# Edits to a nanobody against bacterial ribosomal protein uS17

The target was bacterial small ribosomal subunit protein uS17: MADNSLNKQKHGVITGTVVSDKMNQTRVVEVKSRKTHPKYKKIYTVSKRFKVHDPKNSSHLGDTVAFIPSKPFSKTKKFIIVTK

The starting nanobody, numbered sequentially along its chain, was: QVKLEESGGGLVQAGRSLRLSCAASEHSSRIALMGWFRQAPGKERESVAVINYDGDITSYADSVKGRFTISRDNAKKTLYLQMNSLKPEDTAVYYCAALLRSDLYDWSWGQGTQVTVSS

All structures and binding effects described here, however plausible, were computed rather than measured.

1. Introducing D103N into CDR3 was predicted to raise binding, and this design became the baseline. Neither Asp103 nor Asn103 made a steady contact with the target. Removing a negative charge may have helped, but the contacts did not explain the gain.

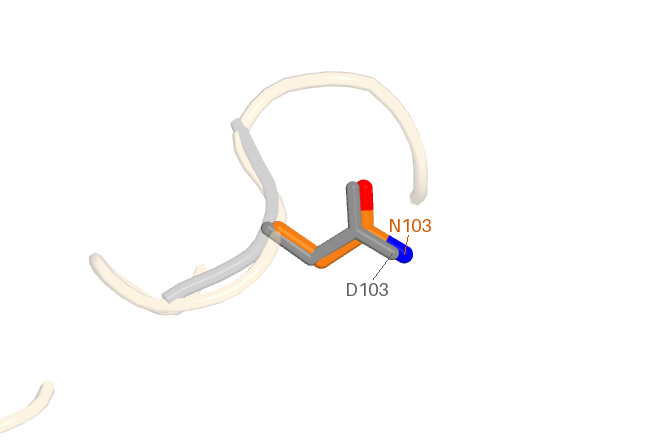
D103N is shown with the old side chain gray and the new one orange; target residues, blue in other close-ups, were too distant to draw. These views use one predicted model apiece and draw its polar contacts as dashes; a bond that most other predictions lack is treated as absent in the text.

2. After V50M and Y53S in CDR2, the modelled binder held the target more tightly, and both edits were kept. Val50 had only grazed target Ile68, whereas the longer Met50 packed against target Val13, a contact that binder Leu33 lost. Position 53 had no steady contact before or after. Neither edit could be credited alone.

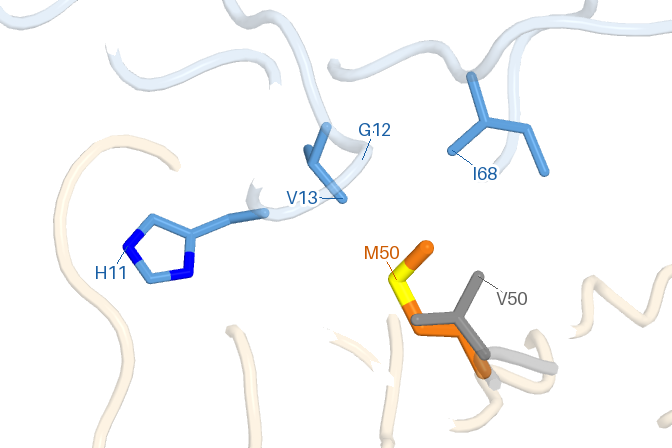
V50M is shown with target His11, Gly12, Val13 and Ile68.

3. The prediction for N103D was poorer binding, so the baseline stood. Position 103 again lacked steady contacts, although binder Leu33 regained target Val13. The reversal supported a preference for the neutral amide without revealing its cause.

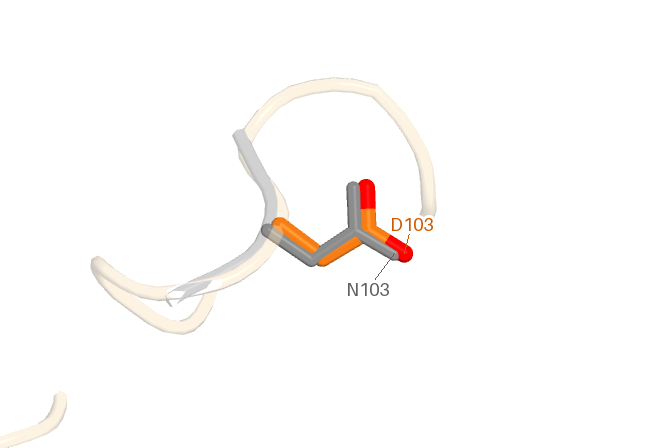
N103D is shown with no target residue near enough to draw.

4. The design carrying D54F, I57T and S59T was predicted to be a much worse binder and was dropped. In the baseline's CDR2, Asp54 formed a salt bridge with target Lys56, Ile57 rested on target Ile80, and Ser59 brushed target Ile68. The variant could not be placed reliably, perhaps because it gave up both a charge pair and hydrophobic packing.

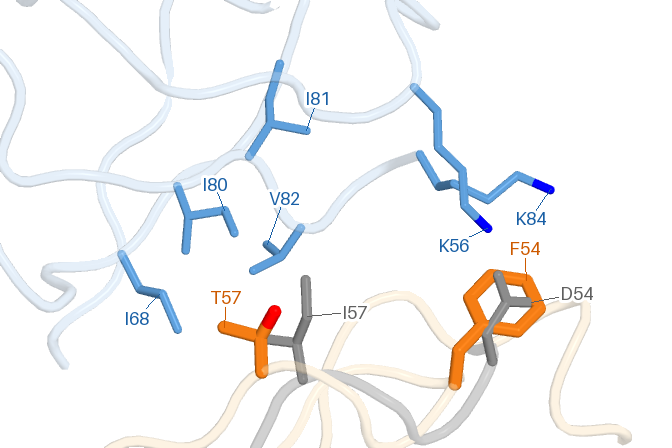
I57T and D54F are shown with target Lys56, Ile68 and Ile80.

5. L33V was made in CDR1. The computed outcome was an improvement, and the edit was kept. The shorter Val33 still packed against target Val82. Elsewhere, binder Ser47 and Trp107 gained hydrogen bonds to the backbone of target Gln9 and His11, respectively, and binder Leu99 met target Val13. A smaller side chain may have let the surfaces settle together.

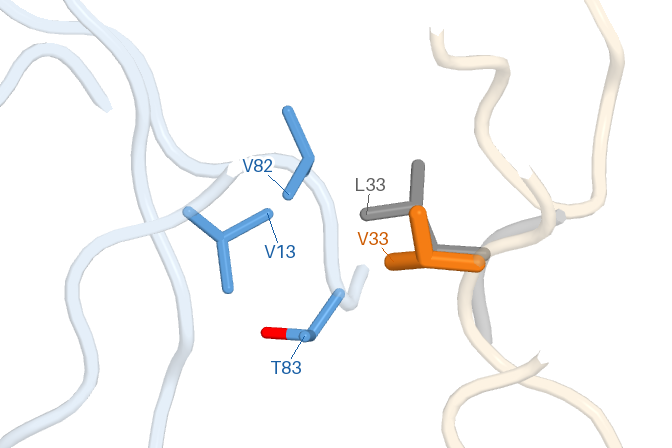
L33V is shown with target Val13, Val82 and Thr83.

6. The S59N and R101Q variant appeared, in prediction, to bind less strongly than the baseline and was set aside. Asn59 gained packing on target Ile68 and a hydrogen bond to the backbone of target Pro69. In CDR3, however, Gln101 only skimmed target Thr83 and Lys84, where Arg101 had bonded to the Thr83 backbone. The hydrogen bonds from binder Ser47 and Trp107 also disappeared, so the losses plausibly outweighed the gains.

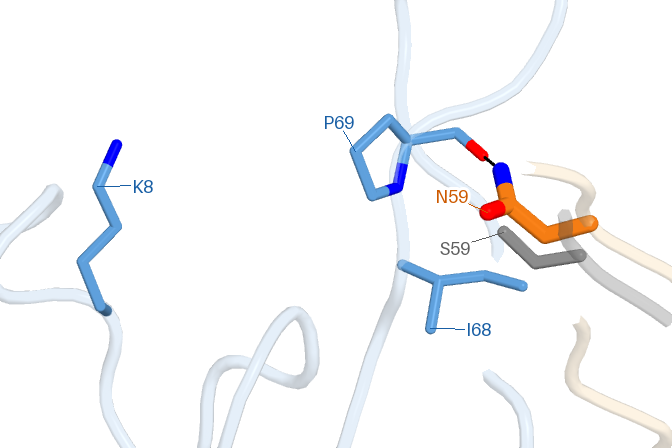
S59N is shown with target Lys8, Ile68 and Pro69.

7. Introducing L99F and Y105T into CDR3 was predicted to lower binding sharply, and neither was kept. Phe99 preserved the contact with target Val13, but Thr105 lost the tyrosine's packing on target Thr15 and Thr64 and barely reached target Lys10. The binder shifted, losing its Ser47 and Trp107 hydrogen bonds. The missing ring was a possible cause, though it was not isolated.

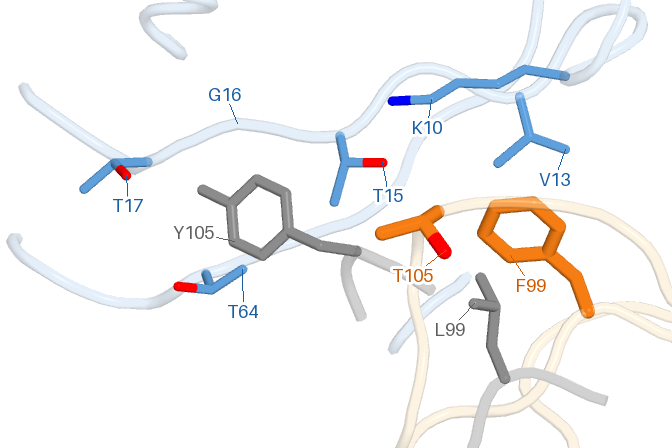
Y105T and L99F are shown with target Lys10, Val13, Thr15 and Thr64.

8. After I57Y, the binder was expected to hold the target far more loosely, and the baseline stood. Ile57 had packed against target Ile80, whereas the variant had no dependable binding position. The larger, polar-tipped ring may have fitted this aliphatic patch poorly.

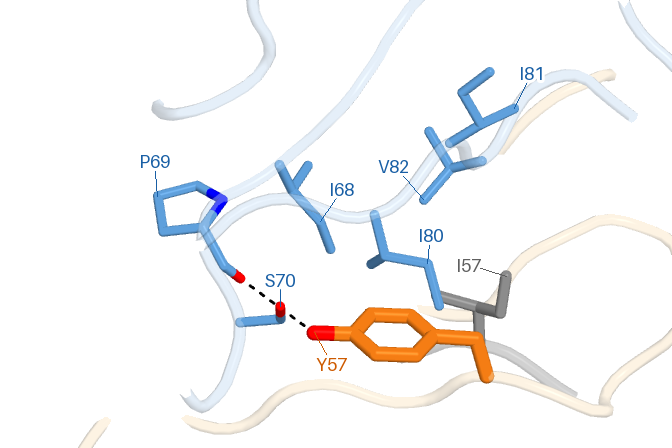
I57Y is shown with target Ile68, Ile80 and Val82.

9. For T58L and W107N, the prediction was much poorer binding, and both were discarded. Thr58 in CDR2 had only brushed target Ile68, while Trp107 in CDR3 had covered target His11 and Val13 and bonded to the His11 backbone. No reliable complex emerged. Losing the broad indole seemed the likelier cause, but the edits were not separated.

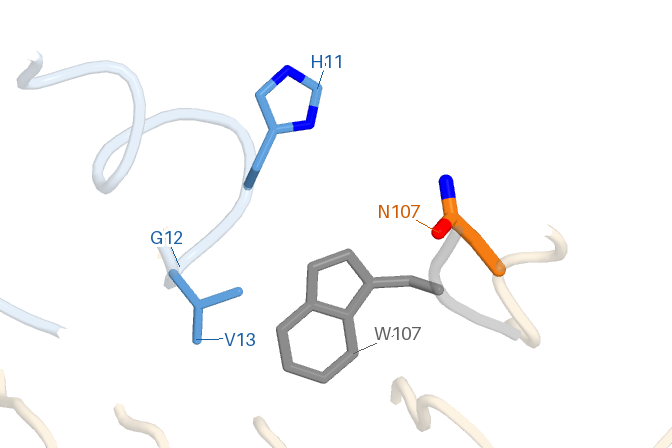
W107N is shown laid onto the baseline pose, with target His11, Gly12 and Val13.

10. The L99H design was modelled as a far worse binder and was rejected. Leu99 had lain against target Val13, and with histidine the binder's placement became uncertain. A polar imidazole was probably a poor partner for that hydrophobic side chain.

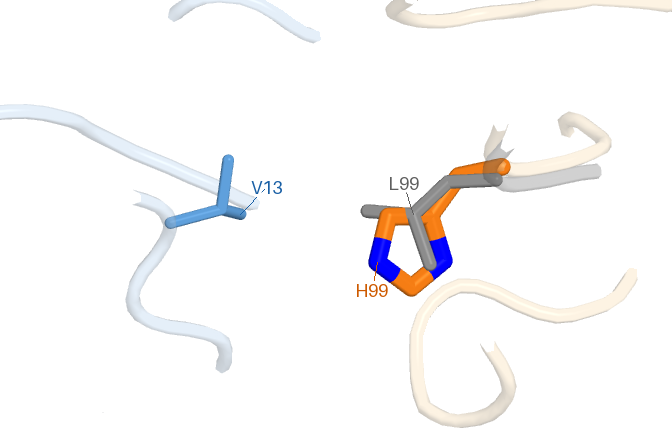
L99H is shown with target Val13.

11. V33D and L104A were made together. The computed outcome was a steep decline, and the baseline stood. Val33 had contacted target Val82, while Leu104 in CDR3 had packed on target Thr64, Val65 and Thr83 and bonded through its backbone to target Thr15. The variant found no convincing position, which could reflect charge in a hydrophobic contact, lost bulk, or both.

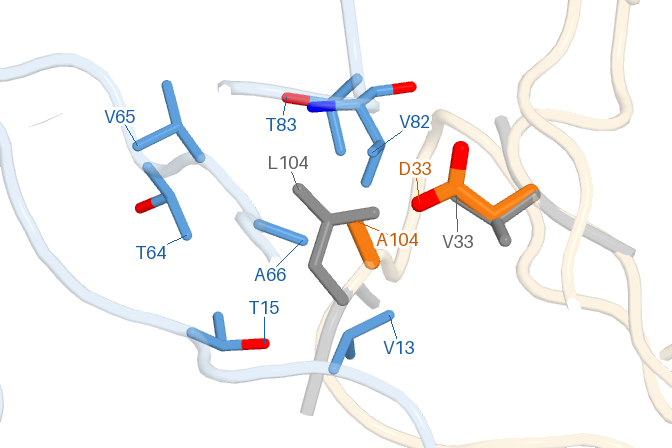
L104A and V33D are shown laid onto the baseline pose, with target Thr15, Thr64, Val65, Val82 and Thr83.

12. The I57G variant appeared, in prediction, to bind far less strongly and was dropped. Glycine removed the side chain that met target Ile80 and may have loosened CDR2, and no trustworthy pose remained. Together with I57Y, this suggested a need for a medium-sized hydrophobic residue.

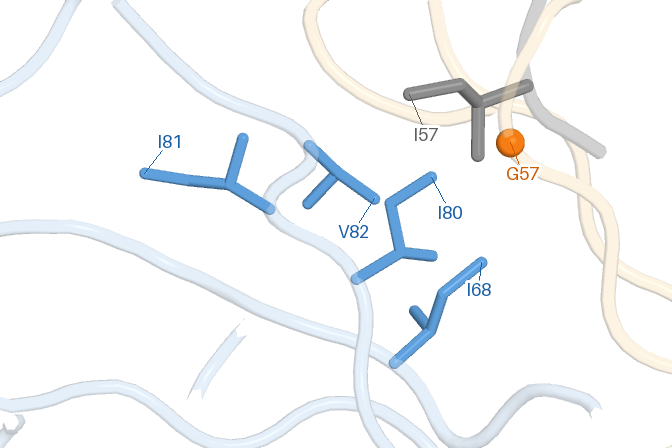
I57G is shown with target Ile68, Ile80, Ile81 and Val82.

13. Introducing R101T was predicted to lower binding, so arginine stayed. Thr101 made no steady contact, presumably being too short to replace the hydrogen bond to the backbone of target Thr83. Binder Ala32 also lost its packing on that residue, and the hydrogen bonds from binder Ser47 and Trp107 vanished.

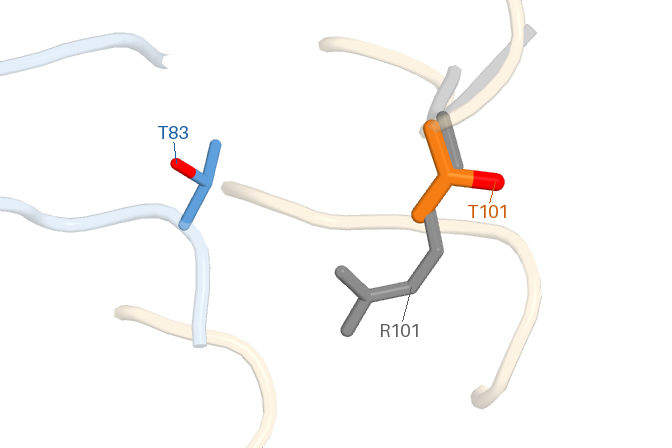
R101T is shown with target Thr83.

14. After M50V, L104Y and D106S, the modelled binder held the target more tightly and became the baseline. Tyr104 kept the leucine's contacts and added a backbone hydrogen bond to target His11. Val50 packed on target Gly12 and Val13 rather than Val13 and Ile68, and Ser106 grazed target His11 where aspartate had no steady contact. Binder Ile57 and Ser59 gained packing on target Ile68, and binder Tyr105 on target Ala2, while binder Leu99 left target Val13. The gain could not be assigned to one edit.

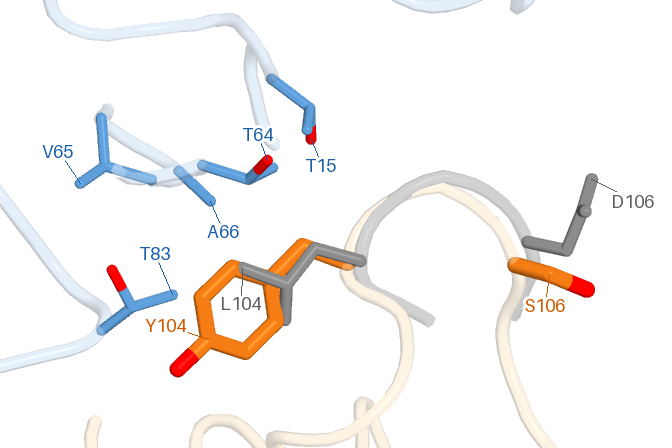
L104Y and D106S are shown with target Thr15, Thr64, Val65 and Thr83.

15. The prediction for V50L, T58S and Y104V was much poorer binding, and none was kept. Val104 retained its packing partners but lost the bond to target His11, Leu50 lost target Val13, and Ser58 made no steady contact. Binder Glu44 gained packing on target Lys10, which apparently did not offset these losses and others at target Ile68 and Ala2.

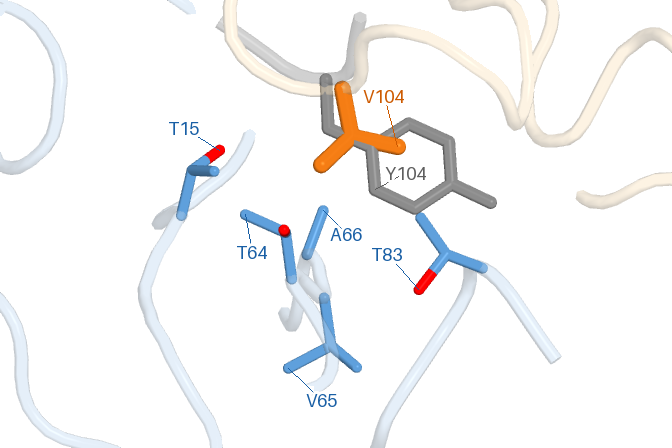
Y104V is shown with target Thr15, Thr64, Val65 and Thr83.

16. The design with Y104W and Y105H was computed to be a far worse binder and was discarded. Trp104 packed more widely but lost the backbone hydrogen bonds to target His11 and Thr15. His105 kept only target Thr64, giving up Ala2, Ser5 and Thr15, and binder Trp107 lost a hydrogen bond to target His11. Extra bulk seemed no substitute for these interactions.

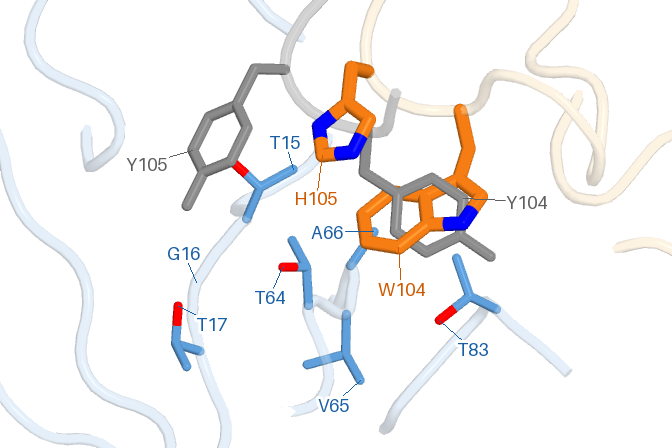
Y104W and Y105H are shown with target Thr15, Thr64, Val65, Ala66 and Thr83.

17. R101Y was made next. The predicted outcome was a large decline, and the baseline stood. Arg101 had bonded to the backbone of target Thr83, whereas the variant could not be positioned with confidence. Like glutamine and threonine, tyrosine lacked arginine's long, flexible, charged donor, which may have been the shared problem.

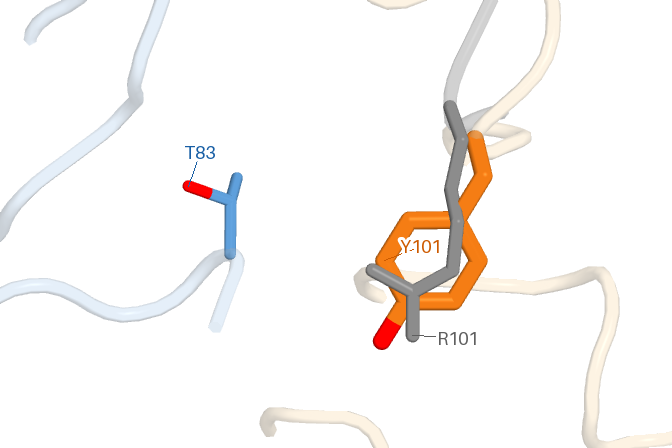
R101Y is shown laid onto the baseline pose, with target Thr83.

18. The Y104T variant appeared, in prediction, to bind far less strongly and was rejected. Thr104 kept the backbone bond to target Thr15 and packing on Thr83 but lost target His11, Thr64 and Val65, while binder Tyr105 lost target Ala2. A small polar side chain was probably unable to fill this site.

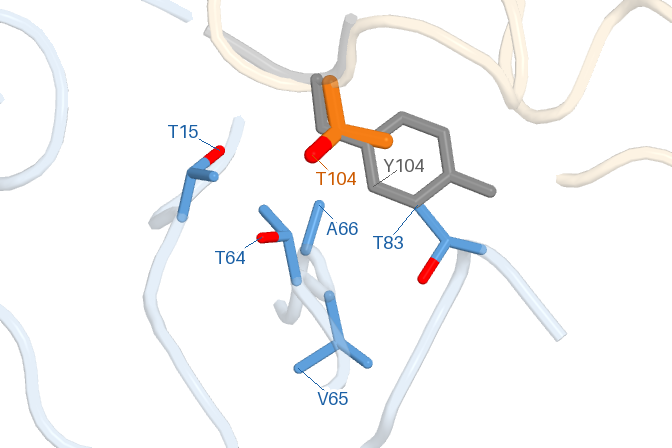
Y104T is shown with target Thr15, Thr64, Val65 and Thr83.

Design 14 was the best overall, differing from the start by L33V, Y53S, D103N, L104Y and D106S. It was predicted to bind far better than the starting nanobody, with moderate confidence in the modelled interface.

Its sequence was: QVKLEESGGGLVQAGRSLRLSCAASEHSSRIAVMGWFRQAPGKERESVAVINSDGDITSYADSVKGRFTISRDNAKKTLYLQMNSLKPEDTAVYYCAALLRSNYYSWSWGQGTQVTVSS

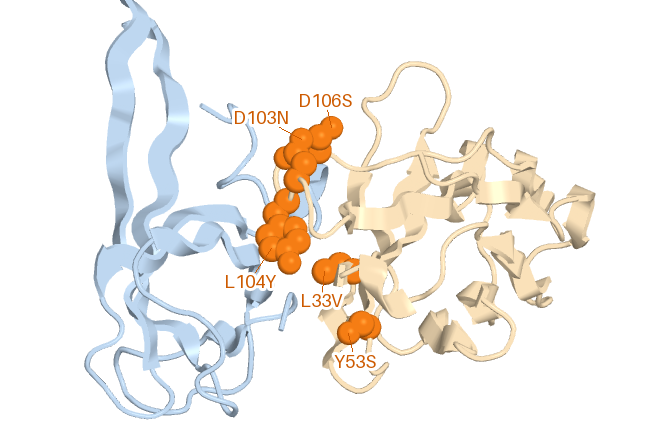
The final complex is shown with the target pale blue, the binder pale orange and side chains that differ from the start as orange spheres.

The predictions favored a binder that combined hydrophobic packing with hydrogen bonds involving the backbone. In CDR3, they favored arginine at 101 to reach the backbone of target Thr83, tyrosine at 104 to cover target Thr64, Val65 and Thr83, and leucine over histidine at 99. Asparagine was preferred to aspartate at 103 for reasons the contacts did not show. Binder Tyr105, on target Thr15 and Thr64, and binder Trp107, bonded to target His11, also appeared worth keeping, although each was changed only alongside other edits.

Outside CDR3, the predictions favored a compact valine at 33 against target Val82 and isoleucine at 57 against target Ile68 and Ile80. Binder Asp54 and Glu44 paired with target Lys56 and Lys10, and framework Phe37 and Ser47 engaged target His11 and Gln9, though none was tested alone. The clearest things to avoid were glycine or tyrosine at 57, histidine at 99, a small polar residue at 104, and replacing Arg101.